# Shaping a minibinder against cellulose synthase

A methionine sat in a loop of the target site, offering a flexible, oily side chain between a serine and a glutamate. The target was cellulose synthase, possibly just one domain of it, and its partner was a 92-residue helical minibinder. All structures and binding outcomes described here were computed rather than measured.

Target sequence: MSKQKLTILQVVPRGGISKRTNQPWEIHTAQCVLEQETSEGKQILVGTINLPNALKDSAPGDYLAEFALQQSMEGKLEPRIVSLVPFGRPTAKPAANANA

Starting binder: SKVEETKSDVYFVVYEYGNDADLVLDMLLDIMDEARKALSSEEHIRLTRALIRFLRMLLRQTSDPKFRKAVREAIALMREILREAKRRKAAQ

Structure prediction before any mutation:
Amino acid sequence: MSKQKLTILQVVPRGGISKRTNQPWEIHTAQCVLEQETSEGKQILVGTINLPNALKDSAPGDYLAEFALQQSMEGKLEPRIVSLVPFGRPTAKPAANANA
Amino acid sequence: SKVEETKSDVYFVVYEYGNDADLVLDMLLDIMDEARKALSSEEHIRLTRALIRFLRMLLRQTSDPKFRKAVREAIALMREILREAKRRKAAQ
Repeated sequence: MSKQKLTILQVVPRGGISKRTNQPWEIHTAQCVLEQETSEGKQILVGTINLPNALKDSAPGDYLAEFALQQSMEGKLEPRIVSLVPFGRPTAKPAANANA
Repeated sequence: SKVEETKSDVYFVVYEYGNDADLVLDMLLDIMDEARKALSSEEHIRLTRALIRFLRMLLRQTSDPKFRKAVREAIALMREILREAKRRKAAQ
């Protein structure tokens, strides 16, 4: 699918502590704004989506996002984020040109 | 709603962590315990049955051994939860 502009406003962790292992677990929910082009022009959607584990540390900001659909209950298709590429200026990475 | 939140969390956990059955079970135990506390007995039973149907659908559609193992163990967990929920309702 084509990339779409996604603005992450904040990432909210939710979770608990496993009763089996006493280890914490977290699900990271991004509060975000999606820009879409429609036959009637640009549309702005506001909502939430859970971040894949690989992307849980994404900072608030603007991204070009790729989505895939996955099957949920009763045959519905729901979006999941496949990739996030920072939009415009580089976002800080731990290893970007700075020696750690 | 708590029902929709629980469904979303279970979908996410199984798809995202389905190569690690132990982690899936850890997360699902907590998620379903929170659902049990927040829902009526009837809502909880209905939700648990719906989740079993979903997991059986996934099992039919995948060949990856690690994912299949995690899904089978999740089904077994959900069946235990359902049995206990029915037992609690019967004792009311």

That methionine was target M73. Each mutant was made from the best design so far and compared with it, and every replacement was in the binder.

## 1. E16K and Q61M

In helix 1, E16 rested against target P52 and N53, hydrogen-bonding to the latter's backbone. In helix 3, Q61 hydrogen-bonded to target Q71. The double change was predicted to hurt binding badly. No reliable complex emerged, but both replacements probably removed hydrogen bonds.

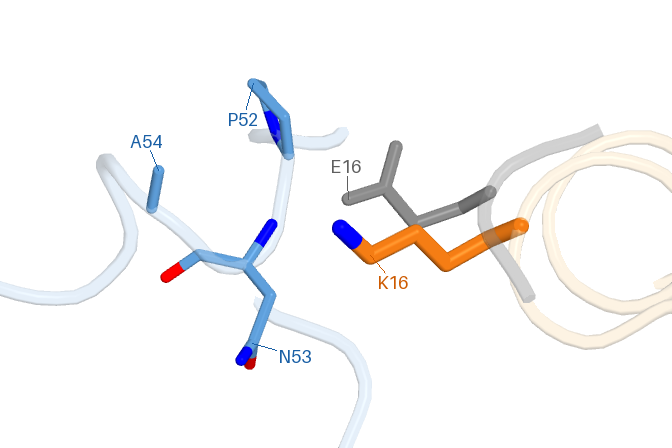
E16K beside target P52 and N53, with the old side chain gray, the new one orange and target residues blue. Only one of the repeated predictions is pictured each time, with dashes for its possible hydrogen bonds; some don't hold up in repeat predictions, and the text doesn't count them.

## 2. E5H, M27G and A50T

E5 formed a salt bridge with target R14, M27 in helix 2 lay against target W25, and A50 in helix 3 grazed target M73. Bearing these replacements, the binder was expected to bind less strongly. Glycine may have cost both packing and helix stability, though its effect was not isolated.

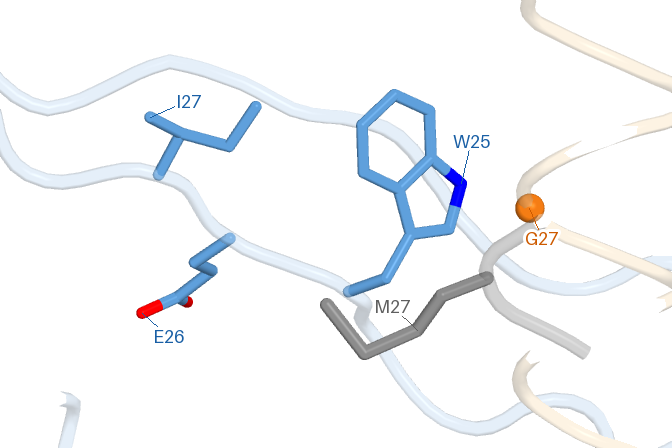
M27G near target W25, E26 and I27.

## 3. Y11R, Y15R and E16A

Along helix 1, Y11 touched target S72, Y15 met target Q70 and the Q71 backbone, and E16 held target P52 and N53. The mutant showed greatly reduced predicted binding. Losing two rings and a carboxylate plausibly stripped much of this helix's grip.

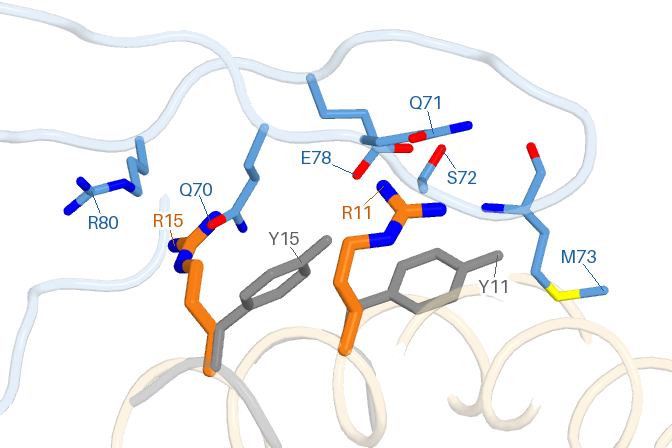
Y11R and Y15R, overlaid on the earlier design's pose, near target Q70, Q71 and S72.

## 4. E16S

This replacement shortened the glutamate that reached the backbone of target N53. The change alone severely hurt computed binding. Serine was probably too short to keep that hydrogen bond or the packing against target P52.

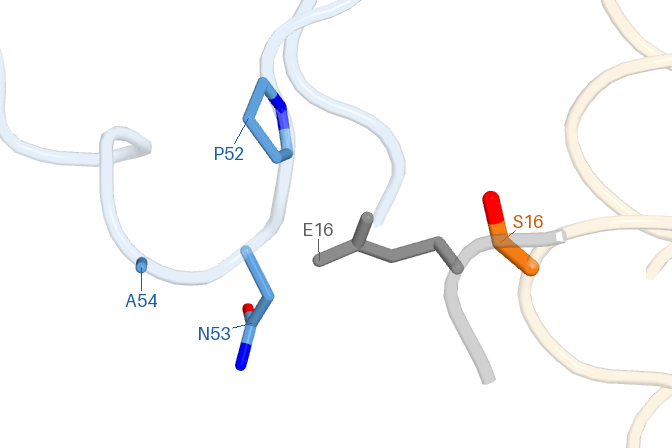
E16S beside target P52, N53 and A54.

## 5. Y17I, D26F and Q61R

Y17 hydrogen-bonded to target N53, and Q61 to target Q71. D26 in helix 2 touched target S18 and paired with target R20. With these replacements, the binder was predicted to bind far less strongly, perhaps because polar contacts on all three helices were disturbed together.

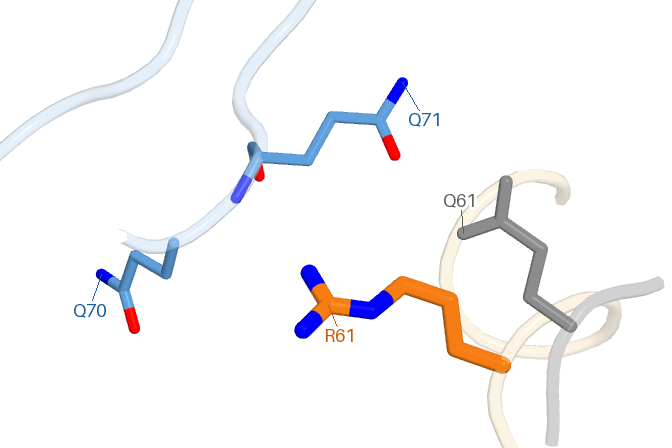
Q61R, overlaid on the earlier design's pose, near target Q70 and Q71.

## 6. Y11F, I31K and M57E

Y11, I31 and M57 leaned on target S72, W25 and Q71, respectively. The mutant showed reduced binding in the model. Putting charges where two hydrophobic side chains had packed was a possible cause, although no dependable structure supported it.

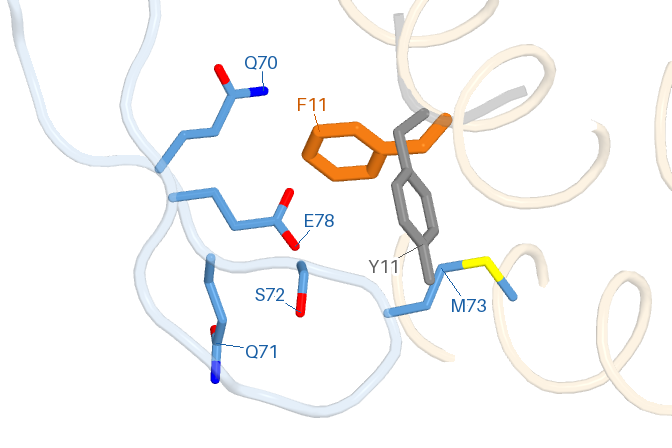
Y11F near target Q70, S72 and E78.

## 7. E5A, K7F and E16I

E5 paired with target R14, K7 lay along target M73, and E16 met target P52 and N53. Together, the changes were predicted to weaken binding sharply. Isoleucine's side chain cannot hydrogen-bond, and the E16S result suggested that losing this glutamate could have been enough.

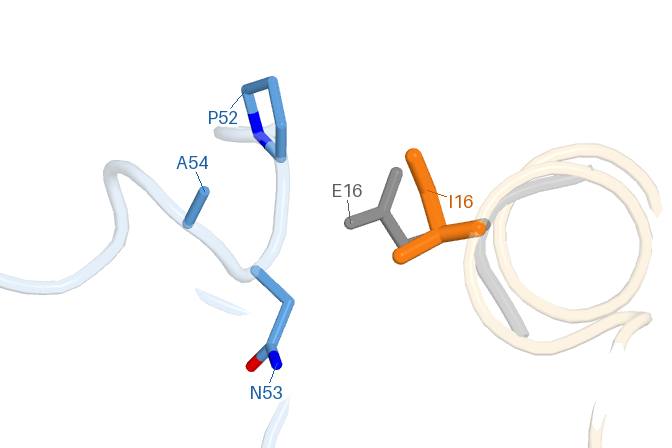
E16I, overlaid on the earlier design's pose, beside target P52 and N53.

## 8. E5K and Y11F

E5 bridged to target R14, while Y11 touched target S72. Carrying both replacements, the binder bound with about the same predicted strength, and neither was kept.

K5 now faced the like charge of target R14, and F11 contacted target Q70, S72 and E78. Either the salt bridge and tyrosine hydroxyl mattered little, or broader packing offset their loss.

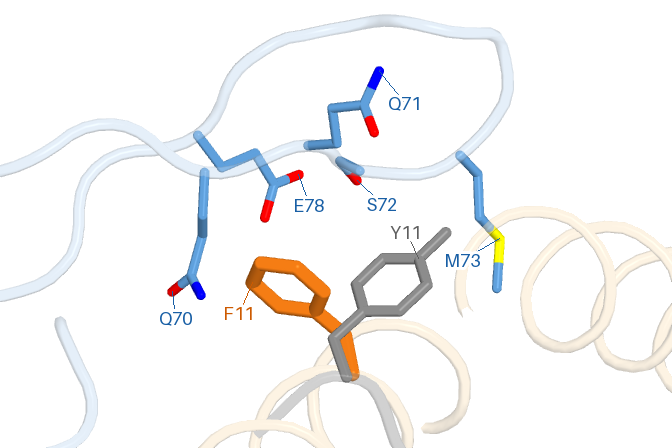
Y11F among target Q70, S72 and E78.

## 9. M27Y

Tyrosine replaced the methionine lying against target W25. The mutant showed weaker computed binding. Its placement was uncertain, but a rigid ring may have fitted the tryptophan less well than a flexible chain.

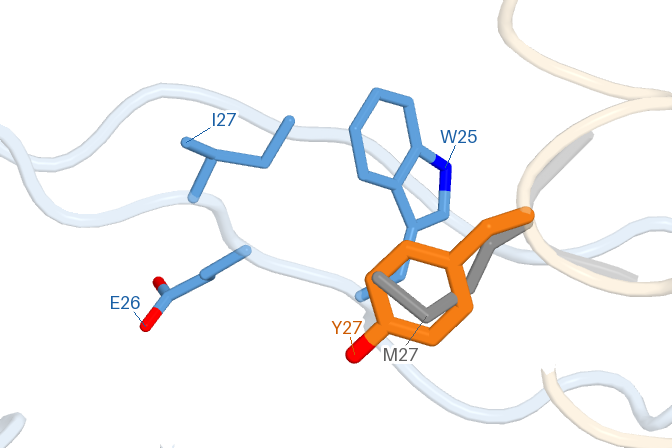
M27Y near target W25 and I27.

## 10. Y11N, F12E and Y17F

F12 nestled among target I27, N50, L51 and P52, while Y11 and Y17 met target S72 and N53, respectively. The combined change hurt predicted binding. A charge in F12's largely hydrophobic patch was a likely burden, though the other replacements could have contributed.

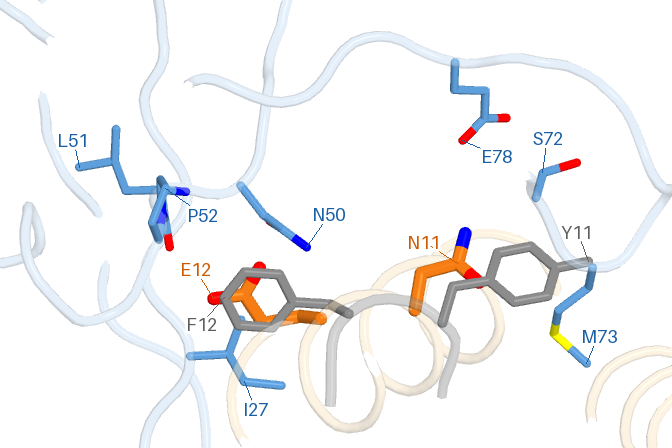
F12E and Y11N near target I27, N50, L51 and S72.

## 11. F12N and Y15N

F12 covered the patch around target I27, and Y15 touched target Q70 while hydrogen-bonding to the Q71 backbone. Bearing two asparagines instead, the binder was expected to hold less tightly. These small polar groups probably lacked the rings' reach and surface.

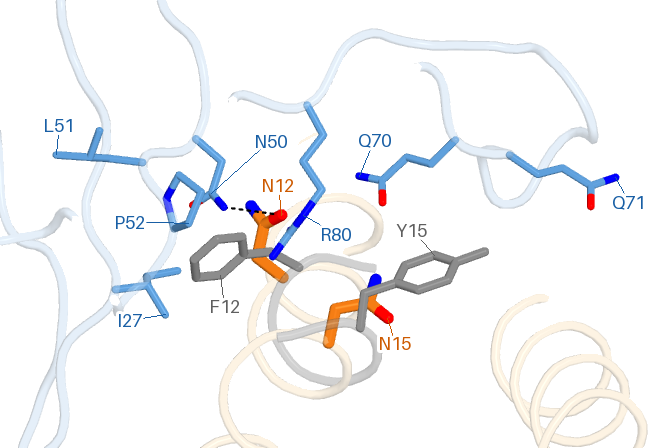
F12N and Y15N near target I27, L51, Q70 and Q71.

## 12. D9K, M27W and D33S

D9 paired with target R14 and touched target I27, M27 met target W25, and D33 brushed target K19. The mutant showed much poorer modelled binding. Repulsion from the arginine and crowding at the target tryptophan were both plausible causes.

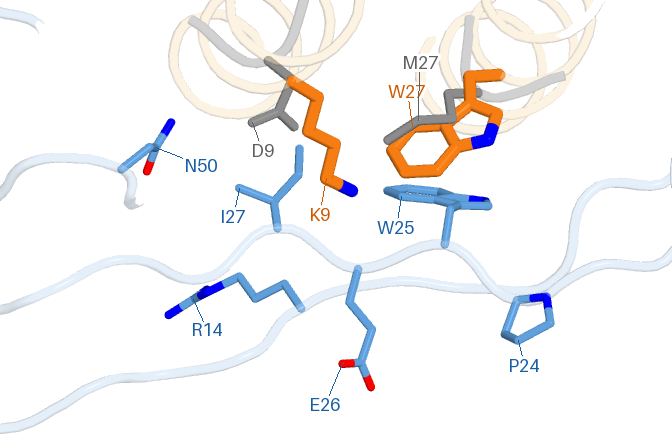
M27W and D9K near target R14, W25 and I27.

## 13. Y17S and A50K

Y17 packed against and hydrogen-bonded to target N53, while A50 only just reached target M73. The change was predicted to damage binding heavily. Serine may have fallen short of the asparagine, or lysine may have sat poorly beside the methionine.

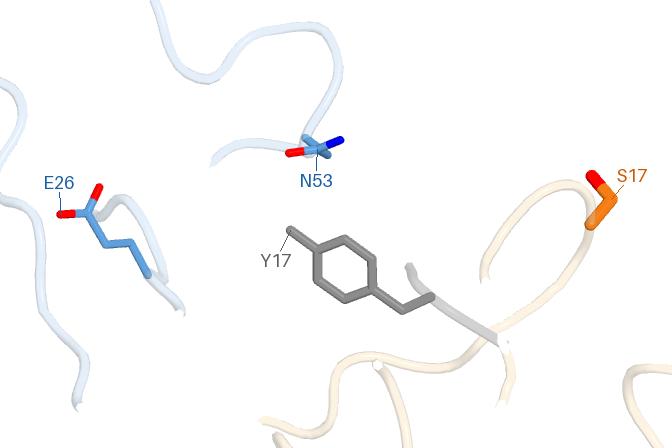
Y17S, overlaid on the earlier design's pose, near target E26 and N53.

## 14. Y11A and E16Y

Y11 rested on target S72, and E16 engaged target P52 and N53. With both replaced, the binder had lower predicted affinity. Tyrosine presumably could not reproduce the glutamate's backbone hydrogen bond, though this drop was milder than in the earlier E16 mutants.

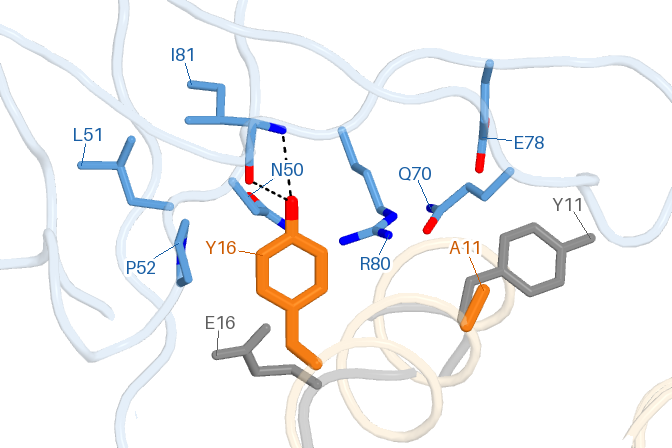
E16Y and Y11A with target P52, Q70 and E78.

## 15. D9L and L29A

D9 formed a salt bridge with target R14 and touched target I27, while L29 in helix 2 leaned on target R20. The mutant showed improved predicted binding and became the best design so far.

L9 packed against target R14 and I27, and A29 had no consistent contact. Leucine may have suited the isoleucine and the arginine's hydrocarbon stem. It also favors helices more than aspartate does, but neither replacement was tested alone.

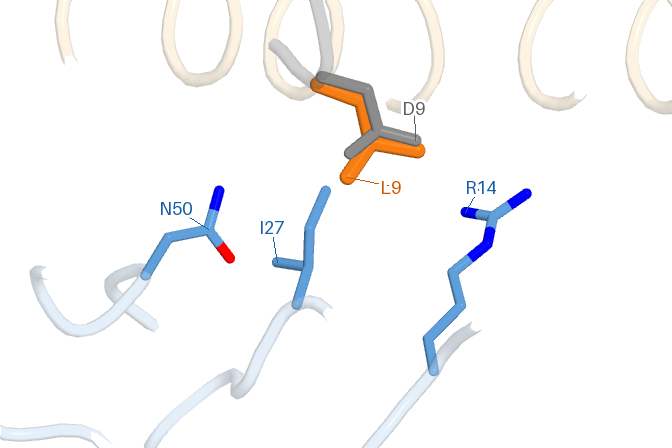
D9L beside target R14, I27 and N50.

## 16. K7R, F12Y and D30S

K7 touched target M73, F12 occupied the patch around target I27, and D30 packed against and hydrogen-bonded to target W25. These changes greatly hurt computed binding. An extra hydroxyl in the patch or a lost bond to the tryptophan might have explained it.

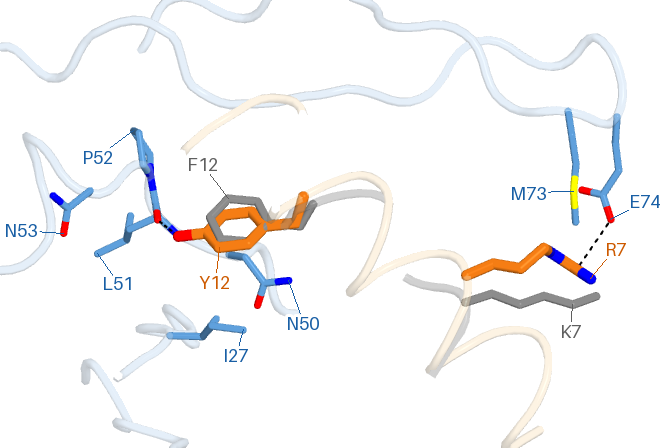
F12Y and K7R near target I27, L51 and M73.

## 17. L51T

Binder L51, in helix 3, lay against target M73. Bearing threonine there, the binder was predicted to bind more strongly, and L51T was carried forward with D9L and L29A.

T51 only grazed the methionine, but binder V10 now reached it, and binder K7 gained packing and a salt bridge with target E74. Binder L9 and M27 lost contact with target I27. The smaller side chain perhaps let the target loop settle against helix 1.

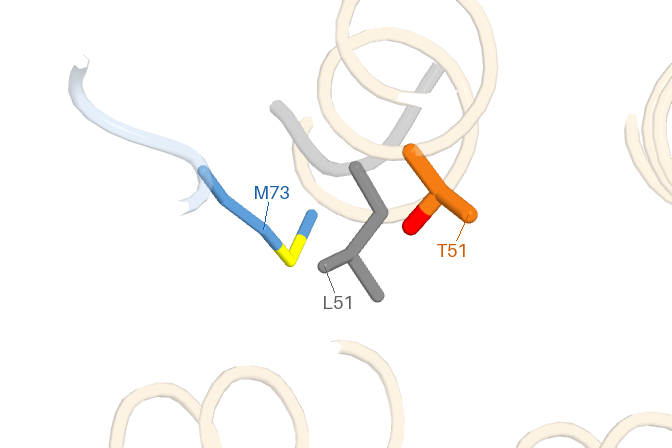
L51T beside target M73.

## 18. S8L, D22E and A50F

S8, D22 and A50 made glancing contacts with target N50, R20 and M73, respectively. The mutant showed far weaker predicted binding. All three side chains grew, so crowding was possible, but without a trustworthy complex the cause stayed open.

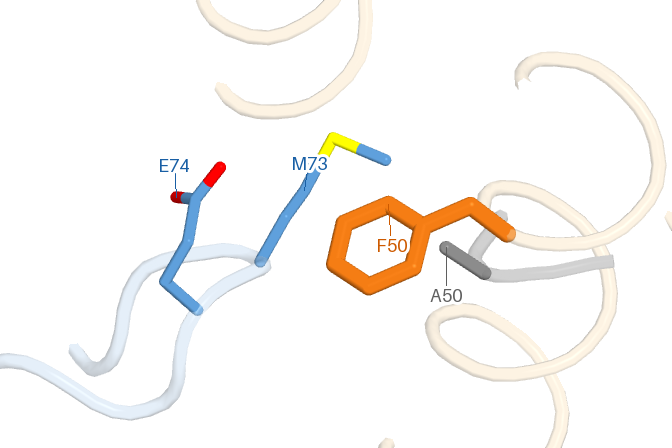
A50F near target M73 and E74.

## 19. Y11E, D26N and I52R

Y11 now lay against target Q70 and S72. D26 hydrogen-bonded to target S18 and T21 and paired with target R20, while I52 in helix 3 had no lasting target contact. The triple change helped predicted binding and was kept.

E11 packed against target S72 and M73 and hydrogen-bonded to the M73 backbone, despite the nearby negative charges of target E74 and E78. N26 hydrogen-bonded to target R20 and T21, and R52 found no steady partner. Binder L9 traded target R14 for I27, and binder K7 lost its packing against target E74. The new backbone bond may have outweighed the repulsion, though no single replacement could be credited.

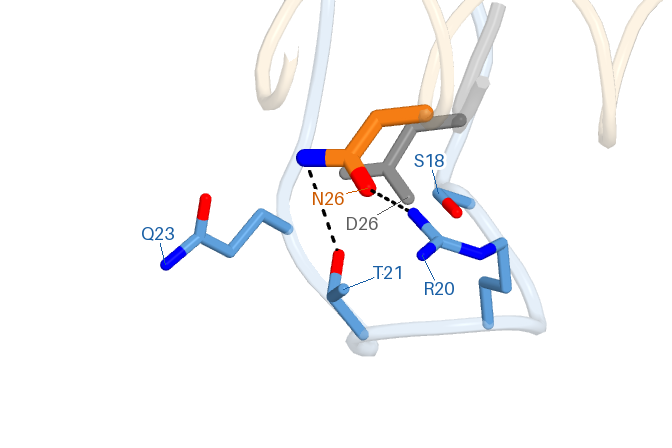
D26N among target S18, R20 and T21.

## What this target wants from a binder

The best design overall was mutant 19, carrying D9L, Y11E, D26N, L29A, L51T and I52R. Its predicted binding was far better than the starting binder's, and its interface was modelled with confidence.

Final binder: SKVEETKSLVEFVVYEYGNDADLVLNMLADIMDEARKALSSEEHIRLTRATRRFLRMLLRQTSDPKFRKAVREAIALMREILREAKRRKAAQ

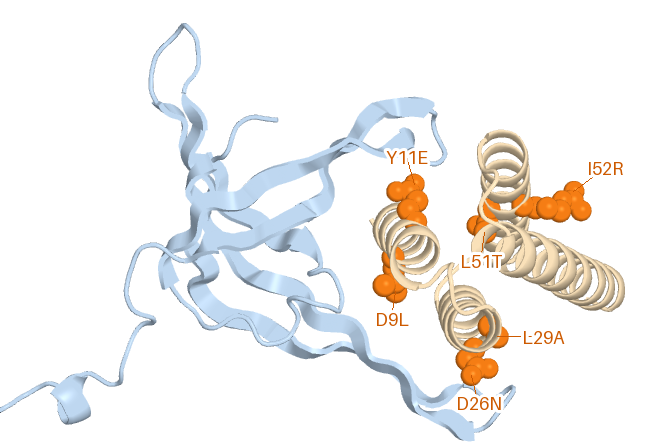
The whole final complex, with the target pale blue, the binder pale orange and side chains that differ from the start as orange spheres.

On helix 1, the predictions most clearly favored glutamate at position 16, reaching the backbone of target N53. They also favored keeping the rings of F12 by target I27 and L51, Y15 by target Q70, and Y17 by target N53, although that evidence came from combined replacements. Leucine at 9 and a backbone-bonding glutamate at 11 each belonged to a favored combination.

On helix 2, the preferred design surrounded target W25 with flexible M27, hydrogen-bonding D30 and hydrophobic I31, and offered polar N26 and small A29 to the target R20 loop. On helix 3, threonine was favored over leucine at 51, joining binder F54 beside target M73, while binder M57 and Q61 met target Q71.

The predictions argued directly against serine at binder position 16 and tyrosine at 27. More tentatively, they argued against any other replacement at those two positions, polar groups at 12, lysine at 9 and anything larger than alanine at 50.